The surface our binder covers is mostly helical, with greasy side chains set among charged ones and a little loop alongside. It belongs to a DUF2023 domain-containing protein from Porphyromonas.

Here is the target: MGVLSHLTYEYHKKLRSLALYTFHSSLKGEVENWLCSRHIEYILQEVTPVKYNVFFGDGPCLDVIRHIGDDKPLAEYTPEEDFMLGIMLGYDRLEQCRRYQKRVDLSREIETH

And here is the starting minibinder, 91 residues long: MSKEESLIIIGLLAILAIERFANPDKEDFKEVDKLIEELLKSEDKNLKEIGKETQEFMEKLEKQSKSLSNSEIIKIILEFYFDLLRKYFSQ

A model of the two together, with the target as the first chain:
């Protein structure tokens, strides 16, 4: 709950436009109540029966997540989708470039060129 | 370093475009135009070309957007900028 509180603070201070919080399924009700009571729009994603992701933030950023597929596991994102997510989340931009390269290289290892 | 800079700029342009066209209530539509103008003045050939390609895209989308849903706009923006990512990564 401390992580969710911190991410929410950053979002309200406009230090981030999109947040991603991963939590144990036992907290689902509490997380939804936290966001709903603050009138924060969100997308809930079940990762496993015991693990959830929640994306919350600006409507346009959430629309990108919906376009990609709000039921699509993050591991299945294309290199471009994953790069875009990292930029929206405000992650280290150079590290996201290195990550993009690794994911493109892995997806192309079976191709001739 | 120029490749990484190009990729980061493309990502930022995509976010700014999404906010400009998918958030009609937002008053500040000048951030993407300002970045494009800076790119057009760049001495870096790749950044200048990105500026030109983005400017042409944004002008075309501006004309088309009045007949499009937000979902269609998001799709068009992402397709364009994902293609740019692939292009400038491959250089």
């Amino acid at each position: 709950m401390g992580v969710l509180s911190h991410l929410t603070y950053e979002y309200h201070k406009k230090l981030r436009s999109l947040a991603l919080y991963t939590f144990h399924s036992s907290l689902k009700g509490e997380v939804e109540n936290w966001l709903c009571s603050r009138h924060i729009e969100y997308i809930l994603q079940e990762v496993t029966p015991v693990k959830y992701n929640v994306f919350f933030g600006d409507g346009p950023c959430l629309d990108v997540i919906r376009h990609i597929g709000d039921d699509k596991p993050l591991a299945e994102y294309t290199p471009e989708e994953d790069f875009m997510l990292g930029i929206m989340l405000g992650y280290d931009r150079l590290e996201q470039c290195r990550r993009y390269q690794k994911r493109v290289d892995l997806s192309r290892e079976i191709e001739t060129h | 370093m120029s490749k990484e800079e190009s990729l980061i700029i493309i990502g930022l342009l995509a976010i700014l475009a999404i906010e400009r066209f998918a958030n009609p209530d937002k008053e500040d539509f000048k951030e993407v135009d300002k970045l494009i103008e800076e790119l057009l003045k760049s001495e870096d050939k790749n950044l200048k070309e990105i500026g030109k390609e983005t400017q042409e895209f944004m002008e075309k989308l501006e004309k088309q957007s009045k007949s499009l849903s937000n979902s269609e706009i998001i799709k068009i923006i992402l397709e364009f900028y994902f293609d740019l990512l692939r292009k400038y990564f491959s250089q």

The binder meets this surface with its first and fourth helices. Each mutant is built on the best design so far, which we call the template, and is compared with it. Every structure and outcome here is computed, with no laboratory measurement behind it.

## Mutant 1: positions 7 and 75

With the template as the baseline, L to M at position 7 plus K to N at position 75 lowers predicted affinity. In the first helix, methionine keeps leucine's contact with target C97 and also reaches F83 and Y100. In the fourth, asparagine adds a hydrogen bond to target H67. However, binder F89 loses target Y100 and Q101, and we cannot separate the two edits.

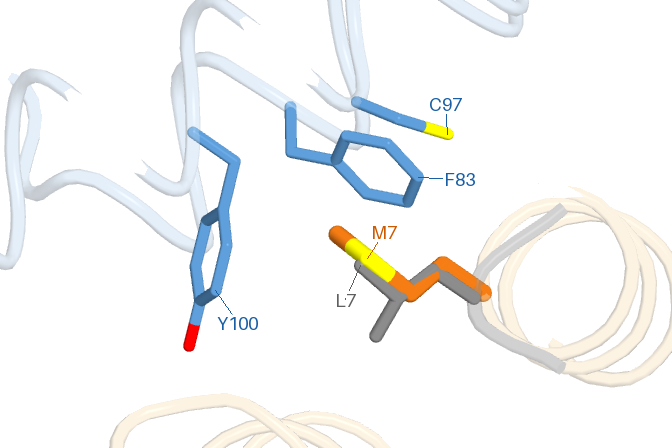
L to M at position 7 beside target F83, C97 and Y100, with the old side chain gray, the new one orange and the target's residues blue. In every panel, a dashed line is a polar contact in that particular model; the description keeps to bonds found in a majority of the models.

## Mutant 2: position 82

If the binder undergoes F to D at position 82, its complex is predicted to form far less readily. The ring, in the fourth helix, lies against target E80, E81 and M84; with aspartate, no reliable pose emerges. Plausibly, the edit both strips away packing and sets a negative charge beside glutamates.

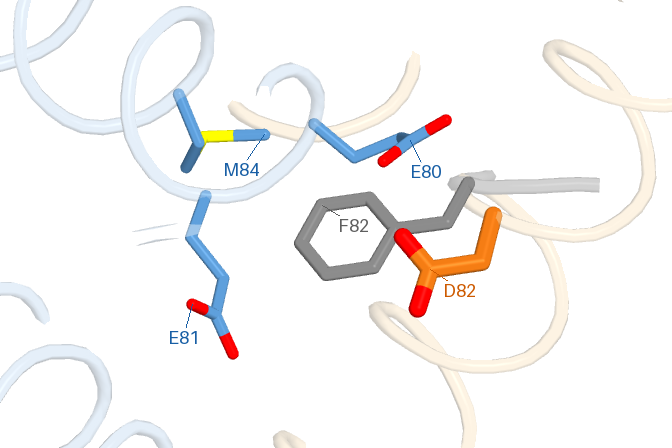
F to D at position 82, with target E80, E81 and M84.

## Mutant 3: positions 11 and 85

Once G to A at position 11 and L to Y at position 85 are made, the predicted interaction is about as strong as the template's. Alanine presses on target F83 and I87, which glycine only grazes, and tyrosine adds target P79 to leucine's E80 and F83. But the pose shifts, and binder E4 and L7 leave target C97, so gains and losses may cancel.

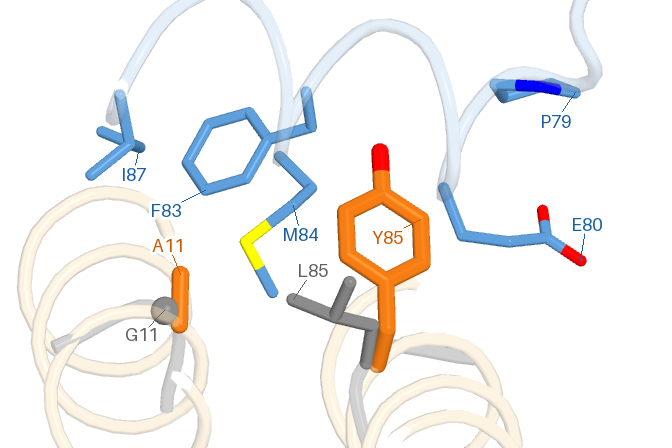
G to A at position 11 and L to Y at position 85, with the old binder laid onto the new pose near target P79, E80, F83, M84 and I87.

## Mutant 4: position 82

F to L at position 82 yields a binder expected to grip far less firmly than the template. Again there is no trustworthy pose. Leucine is greasy and uncharged, so this spot by target E80, E81 and M84 seems to need a broad, flat ring.

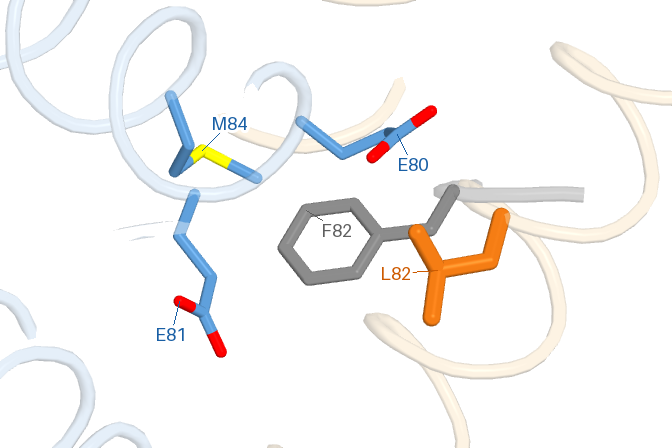
F to L at position 82, with target E80, E81 and M84.

## Mutant 5: position 7

Against the template, L to Y at position 7 lowers computed affinity. Like methionine, tyrosine keeps target C97 and adds F83 and Y100. Notice that touching more residues need not mean fitting better.

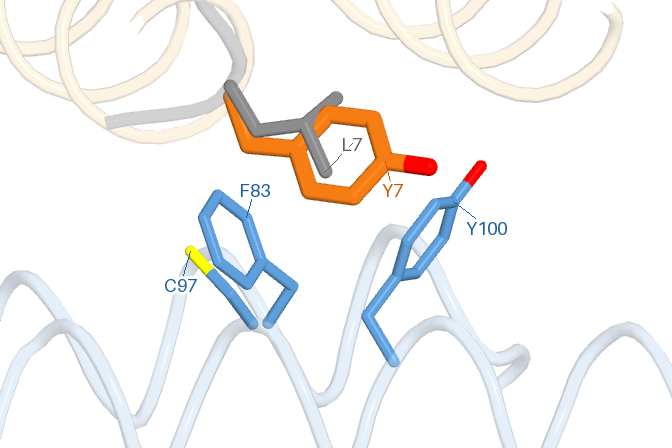
L to Y at position 7, with target F83, C97 and Y100.

## Mutant 6: position 78

With L to Y at position 78, the complex is expected to form far less readily. Leucine, in the fourth helix, nestles against target V64 and H67, while the mutant cannot be placed with confidence. Perhaps the larger ring has no room.

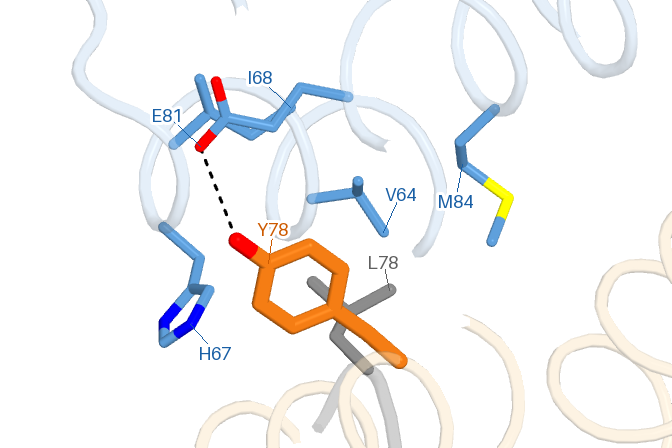
L to Y at position 78, with target V64, H67, I68, E81 and M84.

## Mutant 7: position 18

Once I to V at position 18 is made, the modelled interaction is essentially preserved. Valine, a carbon shorter, still meets target P60 and V64 from the first helix. Either branched side chain appears to serve, and we keep isoleucine.

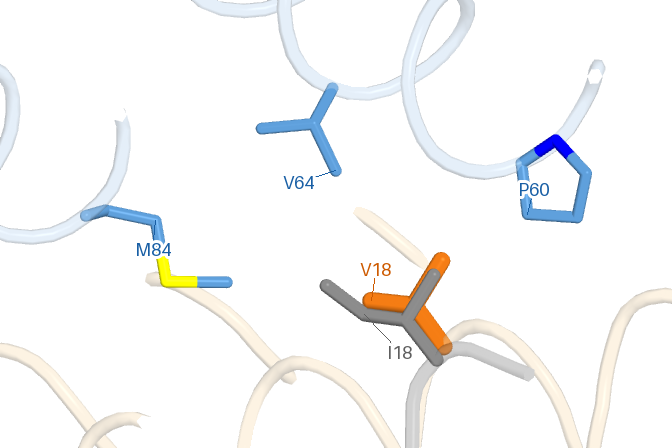
I to V at position 18, with target P60, V64 and M84.

## Mutant 8: position 7

L to V at position 7 gives a binder predicted to hold on less firmly than the template. Valine retains target C97 and picks up F83, so the contacts offer no explanation. With larger and smaller replacements both falling short, leucine's particular shape may matter.

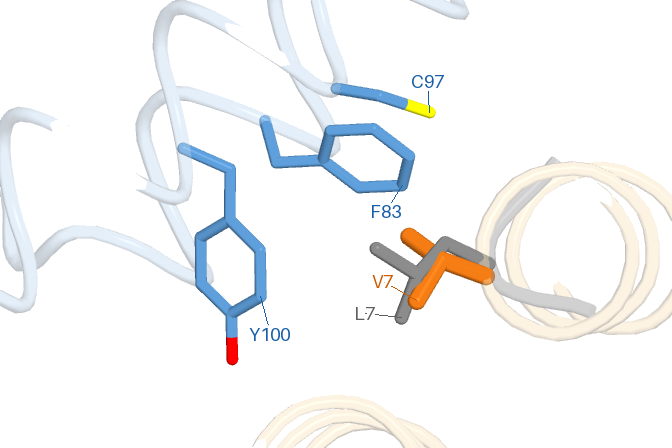
L to V at position 7, with target F83, C97 and Y100.

## Mutant 9: positions 12 and 90

Relative to the template, L to I at position 12 plus S to N at position 90 raises predicted affinity. In the first helix, isoleucine settles against target R93, which leucine only brushes. At the end of the fourth, asparagine just reaches target R108, where serine has no steady partner. Either edit could be responsible, and both go into the new template.

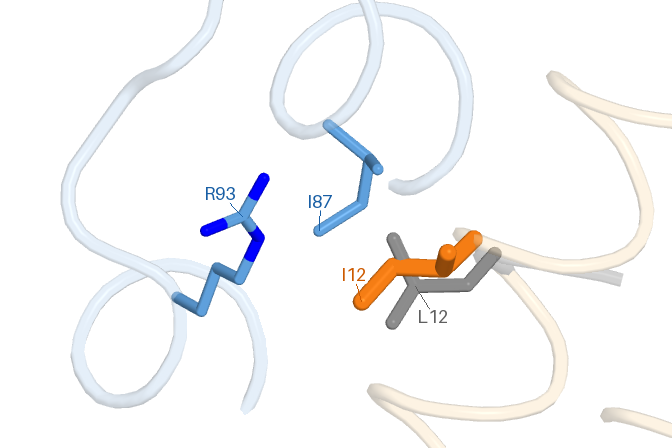
L to I at position 12, with target I87 and R93.

## Mutant 10: positions 82 and 85

If the binder takes F to Y at position 82 and L to F at position 85, the modelled complex forms far less readily. Tyrosine keeps target E80 but loses E81 and M84, while the new phenylalanine trades target Y100 for M84. These rings, a helical turn apart, may crowd each other.

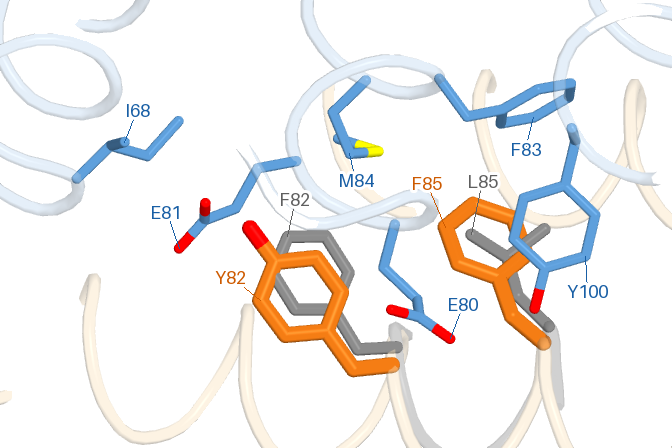
F to Y at position 82 and L to F at position 85, with target I68, E80, E81, F83, M84 and Y100.

## Mutant 11: positions 12 and 82

Once I to E at position 12 and F to Y at position 82 are made, the predicted interaction is strengthened. Glutamate replaces simple packing against target R93 with a salt bridge, and binder N90 gains a hydrogen bond to target R108. This time tyrosine keeps target E80, E81 and M84, suggesting that the previous mutant's trouble involves F85. Both edits join the template.

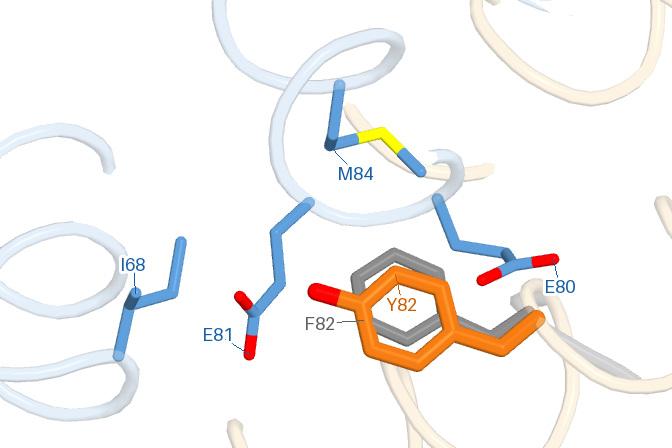
F to Y at position 82, with target I68, E80, E81 and M84.

## Mutant 12: positions 12 and 85

E to D at position 12 with L to D at position 85 yields a binder expected to grip far less firmly, and no dependable pose is found. The shorter acid at 12 might miss target R93, while the acid at 85 replaces a greasy contact with target F83 and brings like charge toward E80. Either could hurt.

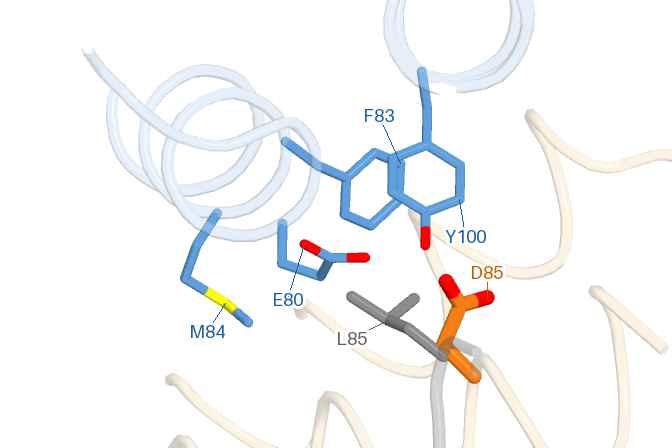
L to D at position 85, with the mutant laid onto the template's pose near target E80, F83, M84 and Y100.

## Mutant 13: position 89

Taking the template as the baseline, F to A at position 89 lowers predicted affinity. Late in the fourth helix, phenylalanine covers target Y100, Q101 and V104. Alanine keeps Y100 and makes a backbone hydrogen bond to Q101, but loses V104. That bond apparently cannot make up for the ring.

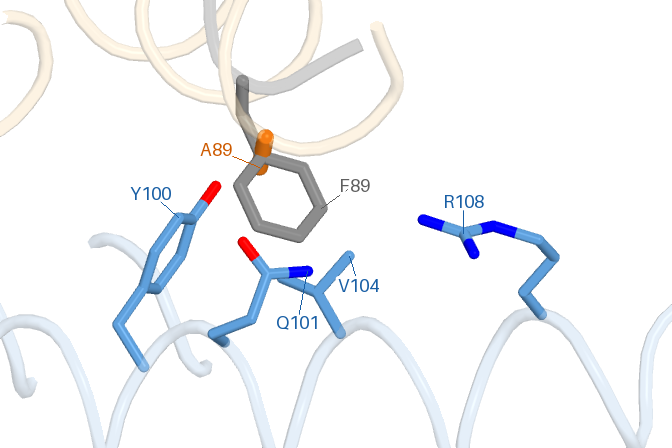
F to A at position 89, with target Y100, Q101, V104 and R108.

## Mutant 14: positions 4 and 8

With E to L at position 4 and I to Y at position 8, the complex is predicted to form far less readily. Early in the first helix, position 4 keeps target C97 but gives up L94, and position 8 keeps target R93 but gives up C97. This end of the helix probably sits less snugly, though we cannot say which edit costs more.

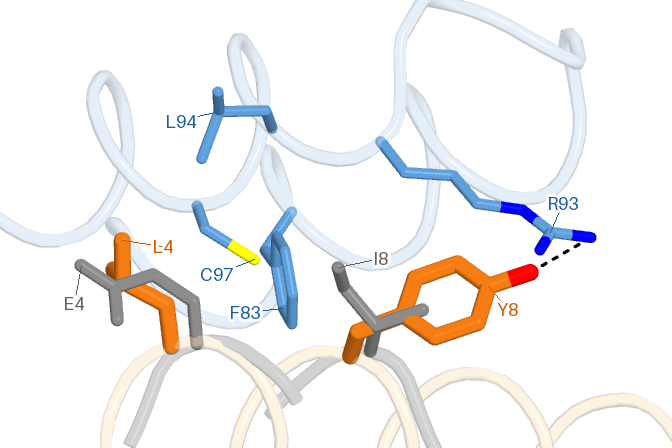
E to L at position 4 and I to Y at position 8, with target F83, R93, L94 and C97.

## Mutant 15: positions 11 and 82

Once G to A at position 11 and Y to F at position 82 are made, the computed interaction is undermined. Phenylalanine keeps tyrosine's partners, and alanine bears on target F83, M84 and I87, while farther along binder I18 loses target V64. The added methyl may nudge the helix, although this pair does not isolate it.

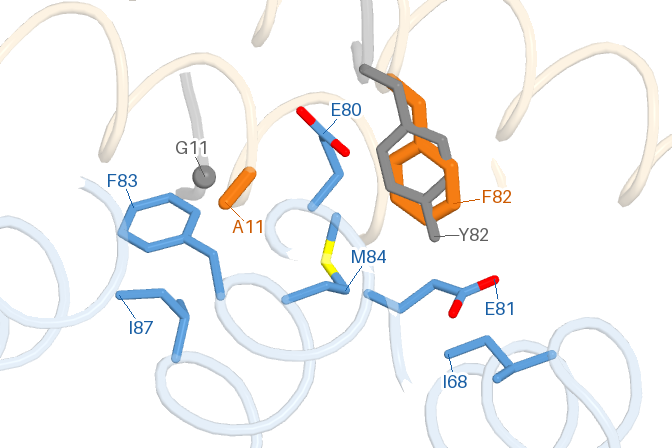
G to A at position 11 and Y to F at position 82, with target I68, E80, E81, F83, M84 and I87.

## Mutant 16: positions 74 and 75

I to W at position 74 with K to T at position 75 gives a binder predicted to grip less firmly. Early in the fourth helix, tryptophan retains target D63 and H67 but loses V64, and threonine swaps lysine's packing against H67 for a hydrogen bond. As in the first mutant, that bond is not enough to rescue a pair of edits.

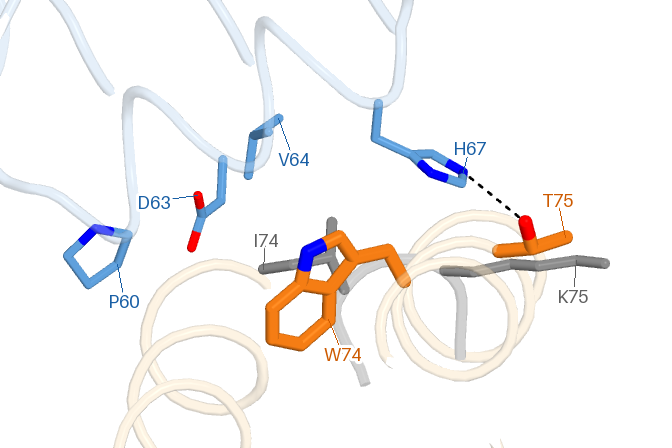
I to W at position 74 and K to T at position 75, with target P60, D63, V64 and H67.

## Mutant 17: position 19

Compared with the template, E to Y at position 19 raises predicted affinity. The first-helix glutamate sits close to a like charge, D58 in a target loop. Tyrosine hydrogen-bonds to D58 instead and lies against it, P60 and C61. Relief of repulsion and new packing probably both help, and this edit enters the template.

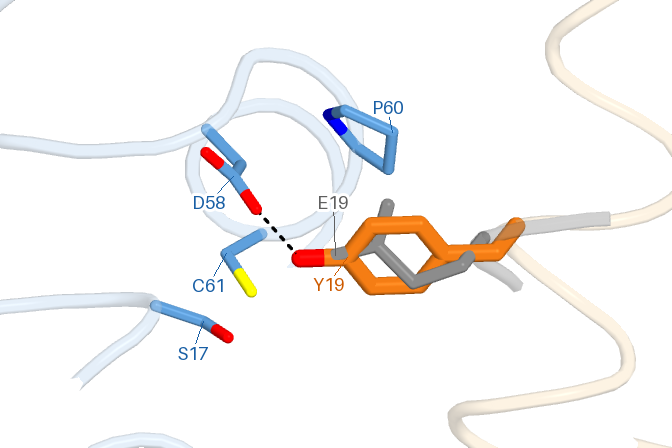
E to Y at position 19, with target S17, D58, P60 and C61.

## Mutant 18: position 82

If the binder undergoes Y to F at position 82, the complex is expected to form about as readily. Both rings meet target E80 and E81, and phenylalanine regains M84, so the hydroxyl looks dispensable. In hindsight, that points toward E12 for mutant 11's gain and A11 for mutant 15's loss, though those had different templates. Tyrosine stays.

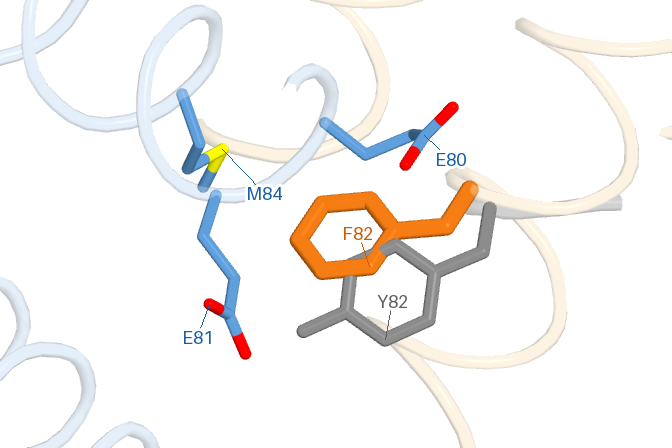
Y to F at position 82, with target E80, E81 and M84.

## Mutant 19: positions 15 and 74

Once I to F at position 15 and I to T at position 74 are made, the predicted interaction weakens. Phenylalanine keeps target I87 and M88 but exchanges M84 for S17; threonine keeps target H67 and exchanges D63 for V64. Binder Y81 also loses its hold on target E80 and F83. Either edit might disturb the fit.

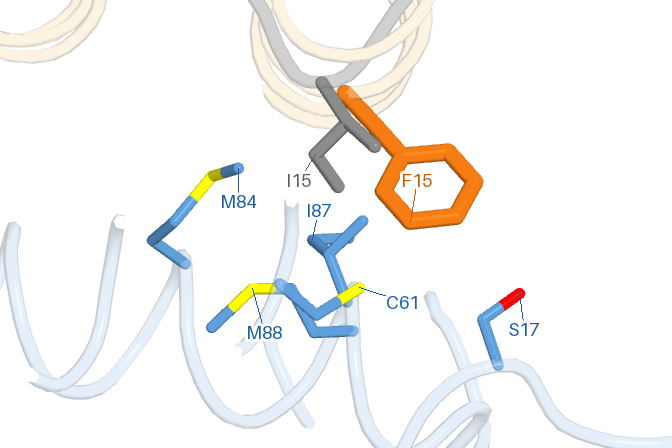
I to F at position 15, with target S17, C61, M84, I87 and M88.

## The design and its target

The best design is mutant 17, predicted to bind far better than the start, with a confidently modelled interface. It carries L to E at position 12 (by way of isoleucine), E to Y at position 19, F to Y at position 82 and S to N at position 90.

Its sequence is: MSKEESLIIIGELAILAIYRFANPDKEDFKEVDKLIEELLKSEDKNLKEIGKETQEFMEKLEKQSKSLSNSEIIKIILEFYYDLLRKYFNQ

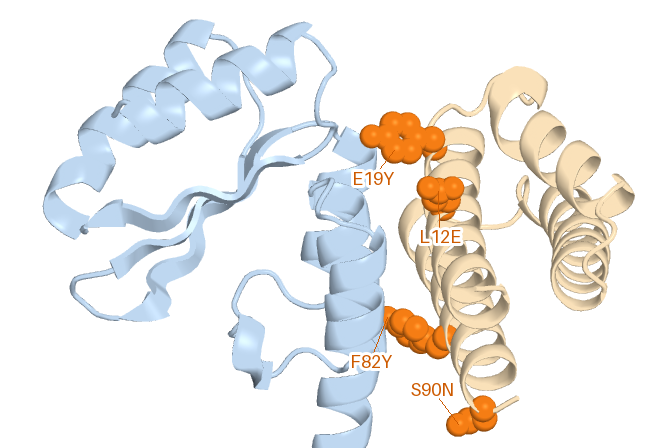
The whole final complex, with the target pale blue, the binder pale orange and the side chains that differ from the start as orange spheres.

So what does this target want? Along the binder's fourth helix, the predictions favor an aromatic ring at 82 against target E80 and E81, phenylalanine at 89 over target Y100 and V104, and leucine at 78 by target H67. Along the first, they favor leucine at 7 by target C97 and accept isoleucine or valine at 18. Paired edits suggest, less firmly, keeping binder E4, I8, G11, I15, I74, K75 and L85.

The predictions also favor complementing the target's charges: tyrosine at 19 for D58 and, with less direct evidence, glutamate at 12 for R93 and asparagine at 90 for R108. Binder R86, never edited, forms a salt bridge with target E80. Avoid acids facing target D58, E80 or E81, losing the ring at 82 or 89, and introducing one at 7 or 78. On this surface, matching shape and charge appears to count for more than adding contacts.